Scientist: The target is the phosphocarrier protein HPr from Psittacicella: MTVSKDLIITAPHGIHMRPATAFAKAAKEFESKVTITAAGETVSAKSPVKIISLNLAKDTAITLTCDGADEEKALETLSALINTLE

The starting nanobody, numbered sequentially along its chain, is: QVQLQESGGGLVQAGGSLRLSCAASGRTFSTLVMGWFRQAPGKEREFVAAVLRNGDGAYYADSVKGRFTISRDNAKNTVFLQMNSLKPEDTAVYYCAGMRRLLPVTRPENYDYWGKGTQVTVSS

The predicted pose of the binder on its target:
């Protein structure tokens, strides 16, 4: 079973290397597979390099997807986190 | 292919309210991010609001935040813009738009489907 949530990137400078690294680090604490989808591309959210490859500018709509034993906790935590990073 | 048709425009006094509707044809409406844009004479088309698929969230231009509300009814293939506390600056042609890909929602070039527009005129 998987869970997903659509959201908009509201971080003023988007998701560059620093916030991508912080997000990936948080995602790695969960057993679930965590992916971000934007512009028809889906990448692992546990890799800062992959997150950056999406070019997540401010105002970008994305889907965050979690799949695993802790998928609901992962989705709740990570969706609340992504727009707090700078 | 999706076709969009706006309705509900008209003349209203400053401080008044108006509700725009956008009817969509086609079976893919629920897969689109839906938005509203507006264009005043002599100005560039500007972003007003967007609503994510399944109503997961909404995003507003700063100039309308707190006054306008975007919503959608996927069962009726309709998106709405409730406009309250209208100002003369809100006078424009309002366009409904749909975006297939998950891209920045404020950029008109990212939207694949457009309505023909409905005129909103706010008198002082």
């Amino acid at each position: 079973m998987t869970v997903s949530k659509d959201l908009i990137i509201t971080a003023p400078h988007g998701i560059h290397m620093r916030p991508a690294t912080a997000f990936a680090k948080a995602a790695k604490e969960f057993e679930s597979k965590v992916t971000i989808t934007a512009a028809g591309e889906t990448v692992s959210a546990k890799s800062p390099v992959k997150i950056i490859s999406l070019n997540l500018a401010k105002d970008t709509a994305i889907t965050l997807t979690c799949d695993g034993a802790d998928e609901e906790k992962a989705l709740e935590t990570l969706s609340a986190l992504i727009n707090t990073l700078e | 292919q999706v076709q969009l048709q706006e309705s509900g425009g008209g003349l209203v006094q400053a401080g008044g309210s108006l509700r725009l509707s956008c009817a969509a044809s086609g079976r893919t409406f629920s897969t689109l991010v839906m938005g509203w844009f507006r264009q005043a004479p002599g100005k560039e088309r500007e972003f007003v609001a967007a609503v994510l698929r399944n109503g997961d969230g909404a995003y507003y231009a700063d100039s309308v935040k707190g006054r306008f509300t975007i919503s959608r009814d996927n069962a009726k293939n309709t998106v709405f813009l409730q406009m309250n506390s209208l100002k003369p600056e809100d006078t424009a042609v309002y366009y409904c738009a749909g975006m297939r890909r998950l891209l920045p929602v404020t950029r008109p070039e990212n939207y694949d489907y457009w309505g023909k527009g409905t005129q909103v005129t706010v008198s002082s």

All structures and binding effects here are computed, not measured.

In the binder's CDR3, L102 packs against target A61, I62 and T63 and makes a backbone hydrogen bond with A39. How does L102V bind compared with the starting design?

Colleague: Far more weakly, by prediction. No reliable pose emerges, but valine is shorter and branches next to the backbone, so it may fail to reach the surface leucine covers.

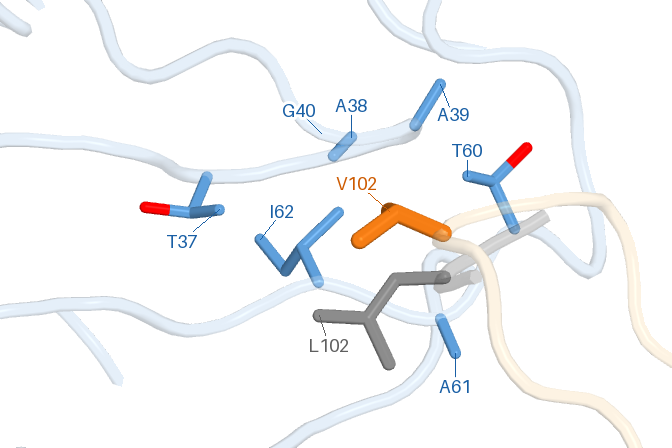
L102V (old side chain gray, new orange) overlaid on the starting pose, with target A39, A61 and I62 in blue. In every panel, a dashed line is a polar contact in that particular model; the text counts only contacts that most of the models share.

Scientist: Does L102F, at the same spot, make the binder less sticky?

Colleague: Yes, it is predicted to be less sticky. The ring touches target D6, A61 and I62 and the A39 bond survives, but binder L103, P104 and T106 each lose a contact. The extra bulk probably shifts the loop.

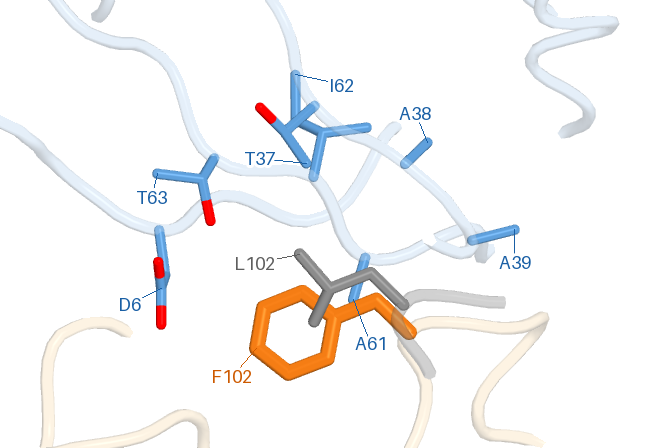
L102F with target D6, A39, A61 and I62.

Scientist: Binder P104 rests on target T60. Does P104K help, hurt or do neither?

Colleague: It helps in the prediction and becomes the working design. The lysine packs against target D59. A positive charge may suit that acidic neighbour, though no salt bridge appears.

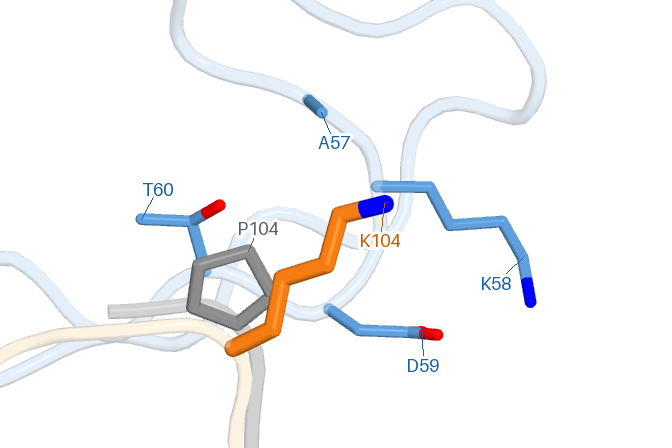
P104K with target D59 and T60.

Scientist: In CDR2, binder R53 forms a salt bridge with target D6 and a hydrogen bond to T63. How does R53K compare with the working design?

Colleague: It is expected to bind more weakly. Lysine only grazes both partners, and binder D56 loses its hydrogen bond to the target D6 backbone. Arginine's longer reach and broad tip seem to matter.

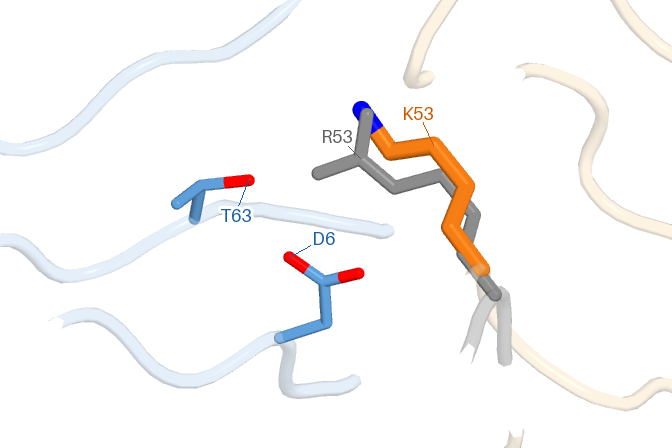
R53K with target D6 and T63.

Scientist: Binder Y59 lies against target I8, T10 and D59 and hydrogen-bonds to K58 and D59. Is Y59R less sticky?

Colleague: No, it is predicted to be stickier, so it joins P104K in the working design. Arginine forms a salt bridge with target D59. That apparently outweighs the nearby positive charge of target K58 and the loss of hydrogen bonds from binder D56 and T106.

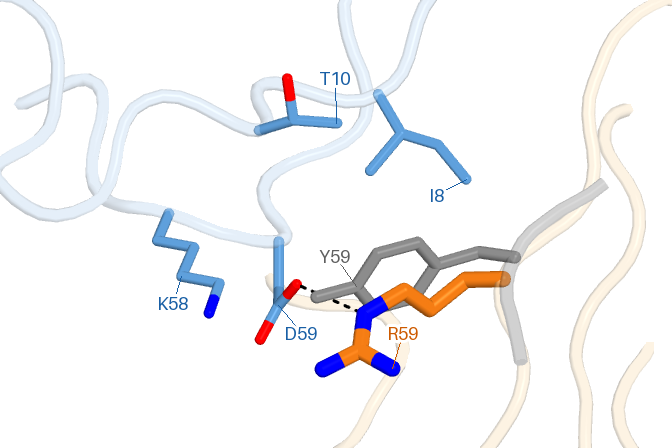
Y59R with target I8, T10, K58 and D59.

Scientist: Binder L52 covers target D6, L7 and I8. How would you rate L52N?

Colleague: It hurts the computed binding badly. Asparagine hydrogen-bonds to the target D6 backbone, and binder D56 gains a salt bridge with target K5, but the L7 contact goes. This stretch of strand likely needs nonpolar cover more than extra polar bonds.

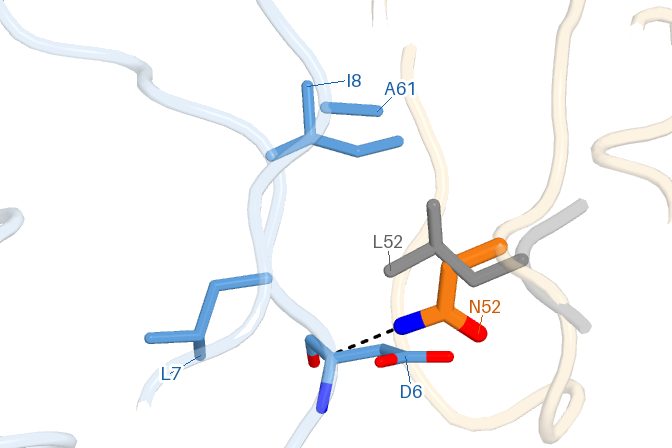
L52N with target D6, L7 and I8.

Scientist: R53L replaces the arginine linking target D6 and T63. How does that mutant bind?

Colleague: Much more weakly than the working design, the prediction says. Leucine touches target D6 but can form neither the salt bridge nor the hydrogen bond, which probably explains the drop.

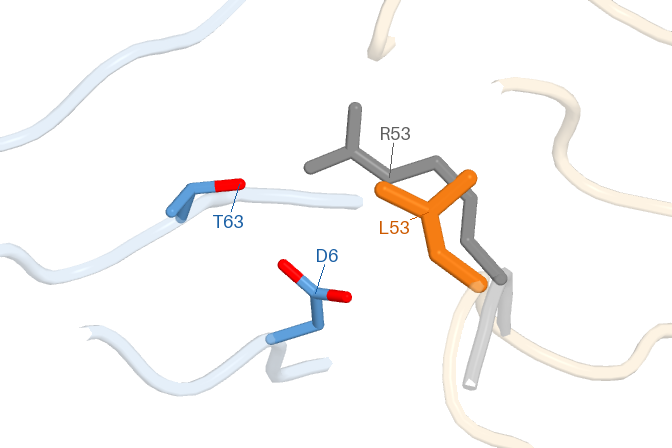
R53L with target D6 and T63.

Scientist: Does stickiness fall with R53N, a polar side chain in that place?

Colleague: Yes, predicted stickiness falls sharply, and the mutant has no dependable pose. Asparagine is uncharged and presumably too short to span the two target residues.

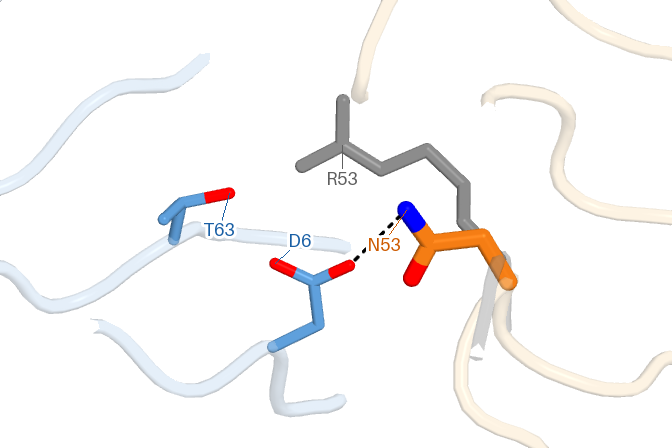
R53N with target D6 and T63.

Scientist: Binder V105 makes a backbone-to-backbone hydrogen bond with target D59. What is the verdict on V105E?

Colleague: It is predicted to hurt greatly. Without a trustworthy pose I can only infer why: glutamate would bring a negative charge near target D59, and replaces a nonpolar side chain that lay against target I8 in the starting design.

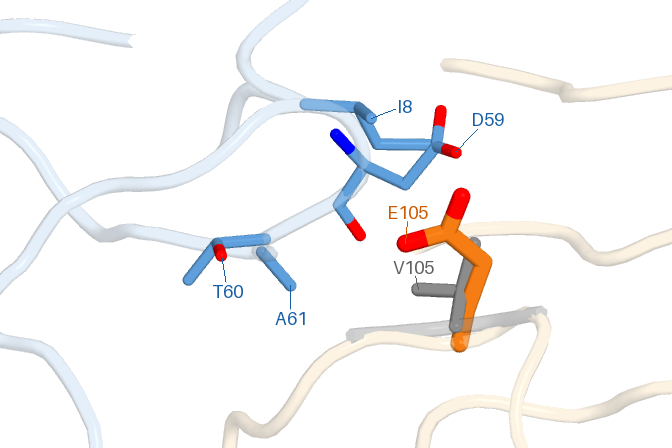
V105E overlaid on the working design's pose, with target I8, D59, T60 and A61.

Scientist: Binder A58, in CDR2, just brushes target I8. How does A58I compare?

Colleague: Its modelled binding is about the same, so the working design keeps alanine. Isoleucine also only brushes I8, suggesting that added bulk finds little to grip here.

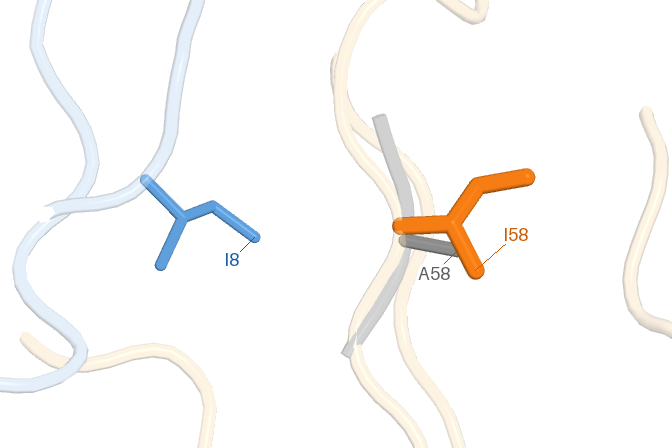
A58I with target I8.

Scientist: Back at binder V105, with its backbone bond to target D59, is V105N less sticky?

Colleague: Yes, far less in the prediction, again with no convincing pose. Asparagine is neutral, so charge repulsion cannot explain both mutants. The position more likely needs valine's nonpolar, branched shape.

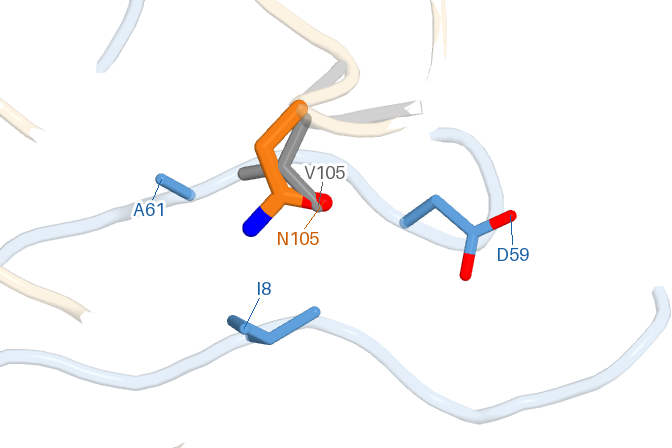
V105N overlaid on the working design's pose, with target I8, D59 and A61.

Scientist: Binder T106 packs against target D59. Is T106S helpful, harmful or neutral?

Colleague: Very harmful to predicted binding, even though serine hydrogen-bonds to D59. The contacts don't explain so large a drop; threonine's methyl group may help with packing or loop shape.

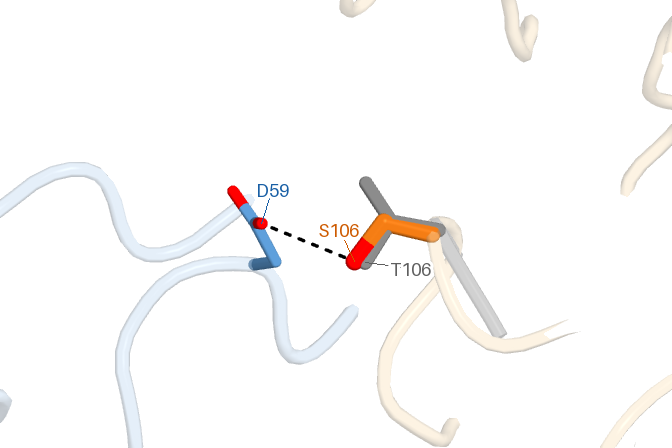
T106S with target D59.

Scientist: Binder R53 still links target D6 and T63. How does R53K bind now that Y59R is present?

Colleague: More weakly than the working design, as modelled. This time lysine makes the D6 salt bridge, but it has no hydrogen bond to T63. Charge alone seems insufficient.

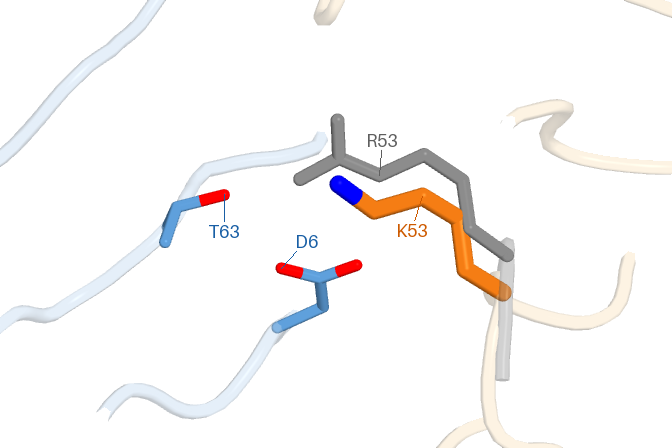
R53K with target D6 and T63.

Scientist: Does swapping that arginine for a ring, R53Y, reduce stickiness?

Colleague: Yes, the expected loss is large, and no pose can be trusted. Tyrosine offers length and a hydroxyl but no positive charge for target D6. That fits the pattern of neutral replacements here costing more than lysine.

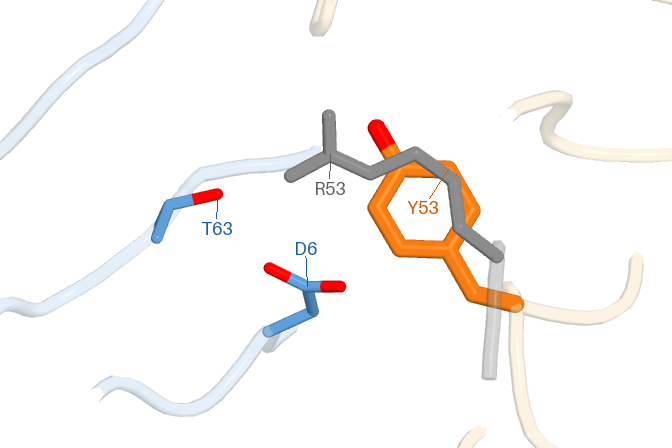
R53Y with target D6 and T63.

Scientist: Binder L102 still sits on target A61, I62 and T63, its backbone bonded to A39. How does L102Y rate?

Colleague: It hurts, according to the prediction. Tyrosine keeps the A39 bond and adds a hydrogen bond to target D6 but, like phenylalanine, loses T63. A ring seems to fit this surface less well than leucine does.

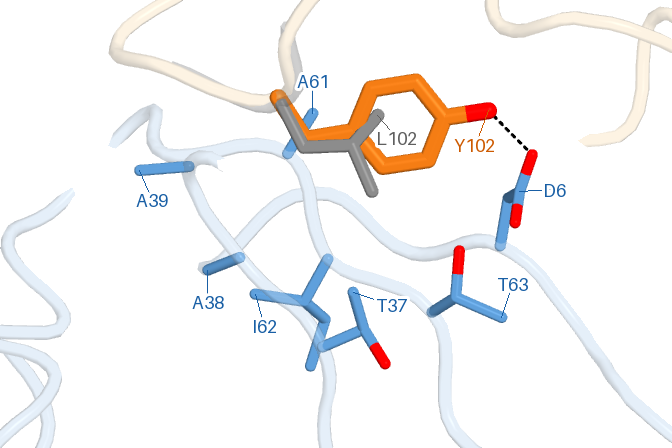
L102Y with target D6, A39, A61, I62 and T63.

Scientist: In CDR1, binder V33 has no consistent contact with the target. How does V33I compare?

Colleague: It is predicted to bind more tightly and enters the working design. Isoleucine only skims target A61, while binder L102 gains contact with target A38. The benefit may be indirect, with the extra carbon supporting CDR3.

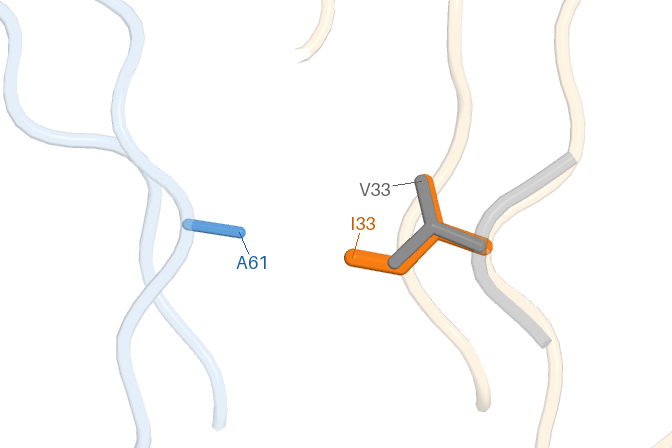
V33I with target A61.

Scientist: With V33I in place, binder L52 still covers target D6, L7 and I8. Is L52N less sticky here?

Colleague: Yes, the computed loss is again large. The hydrogen bond to the target D6 backbone and the salt bridge from binder D56 to target K5 both reappear, but asparagine loses L7 and I8. Missing hydrophobic packing remains the likely cause.

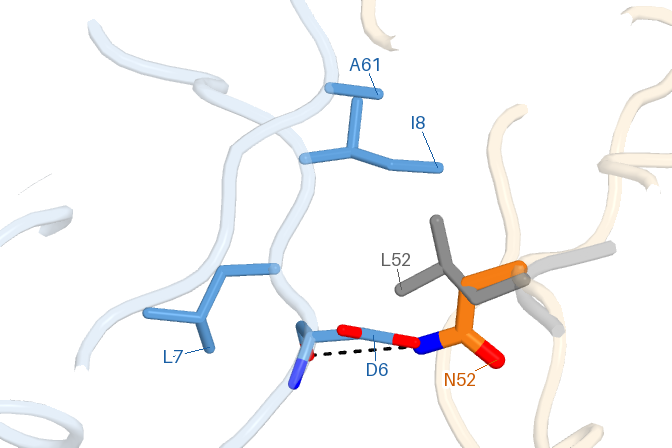
L52N with target D6, L7 and I8.

Scientist: Which design is best overall?

Colleague: The one carrying V33I, Y59R and P104K. It is predicted to bind far better than the starting nanobody, with a confidently modelled interface: QVQLQESGGGLVQAGGSLRLSCAASGRTFSTLIMGWFRQAPGKEREFVAAVLRNGDGARYADSVKGRFTISRDNAKNTVFLQMNSLKPEDTAVYYCAGMRRLLKVTRPENYDYWGKGTQVTVSS

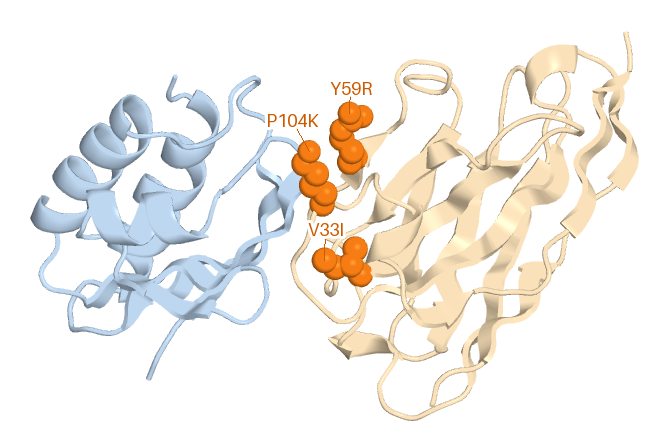
The whole final complex, with the target pale blue, the binder pale orange and the side chains that differ from the start as orange spheres.

Scientist: What does this target want from a binder?

Colleague: The predictions favor a CDR3 held by backbone hydrogen bonds from binder L102, L103 and V105 to target A39, A61 and D59. They prefer leucine at binder 102, valine at 105 and threonine at 106, with isoleucine at 33 in CDR1. In CDR2, they favor leucine at 52 to cover target L7 and I8.

They also favor positive side chains facing the target's two aspartates at this site: arginine at binder 53 to reach both D6 and T63, and arginine at 59 and lysine at 104 beside D59.

They argue against polar side chains at binder 52 or 105, valine or aromatic rings at 102, serine at 106, and replacing R53, even with lysine. At binder 52, 102 and 106, a new hydrogen bond does not make up for the predicted cost of losing the original side chain.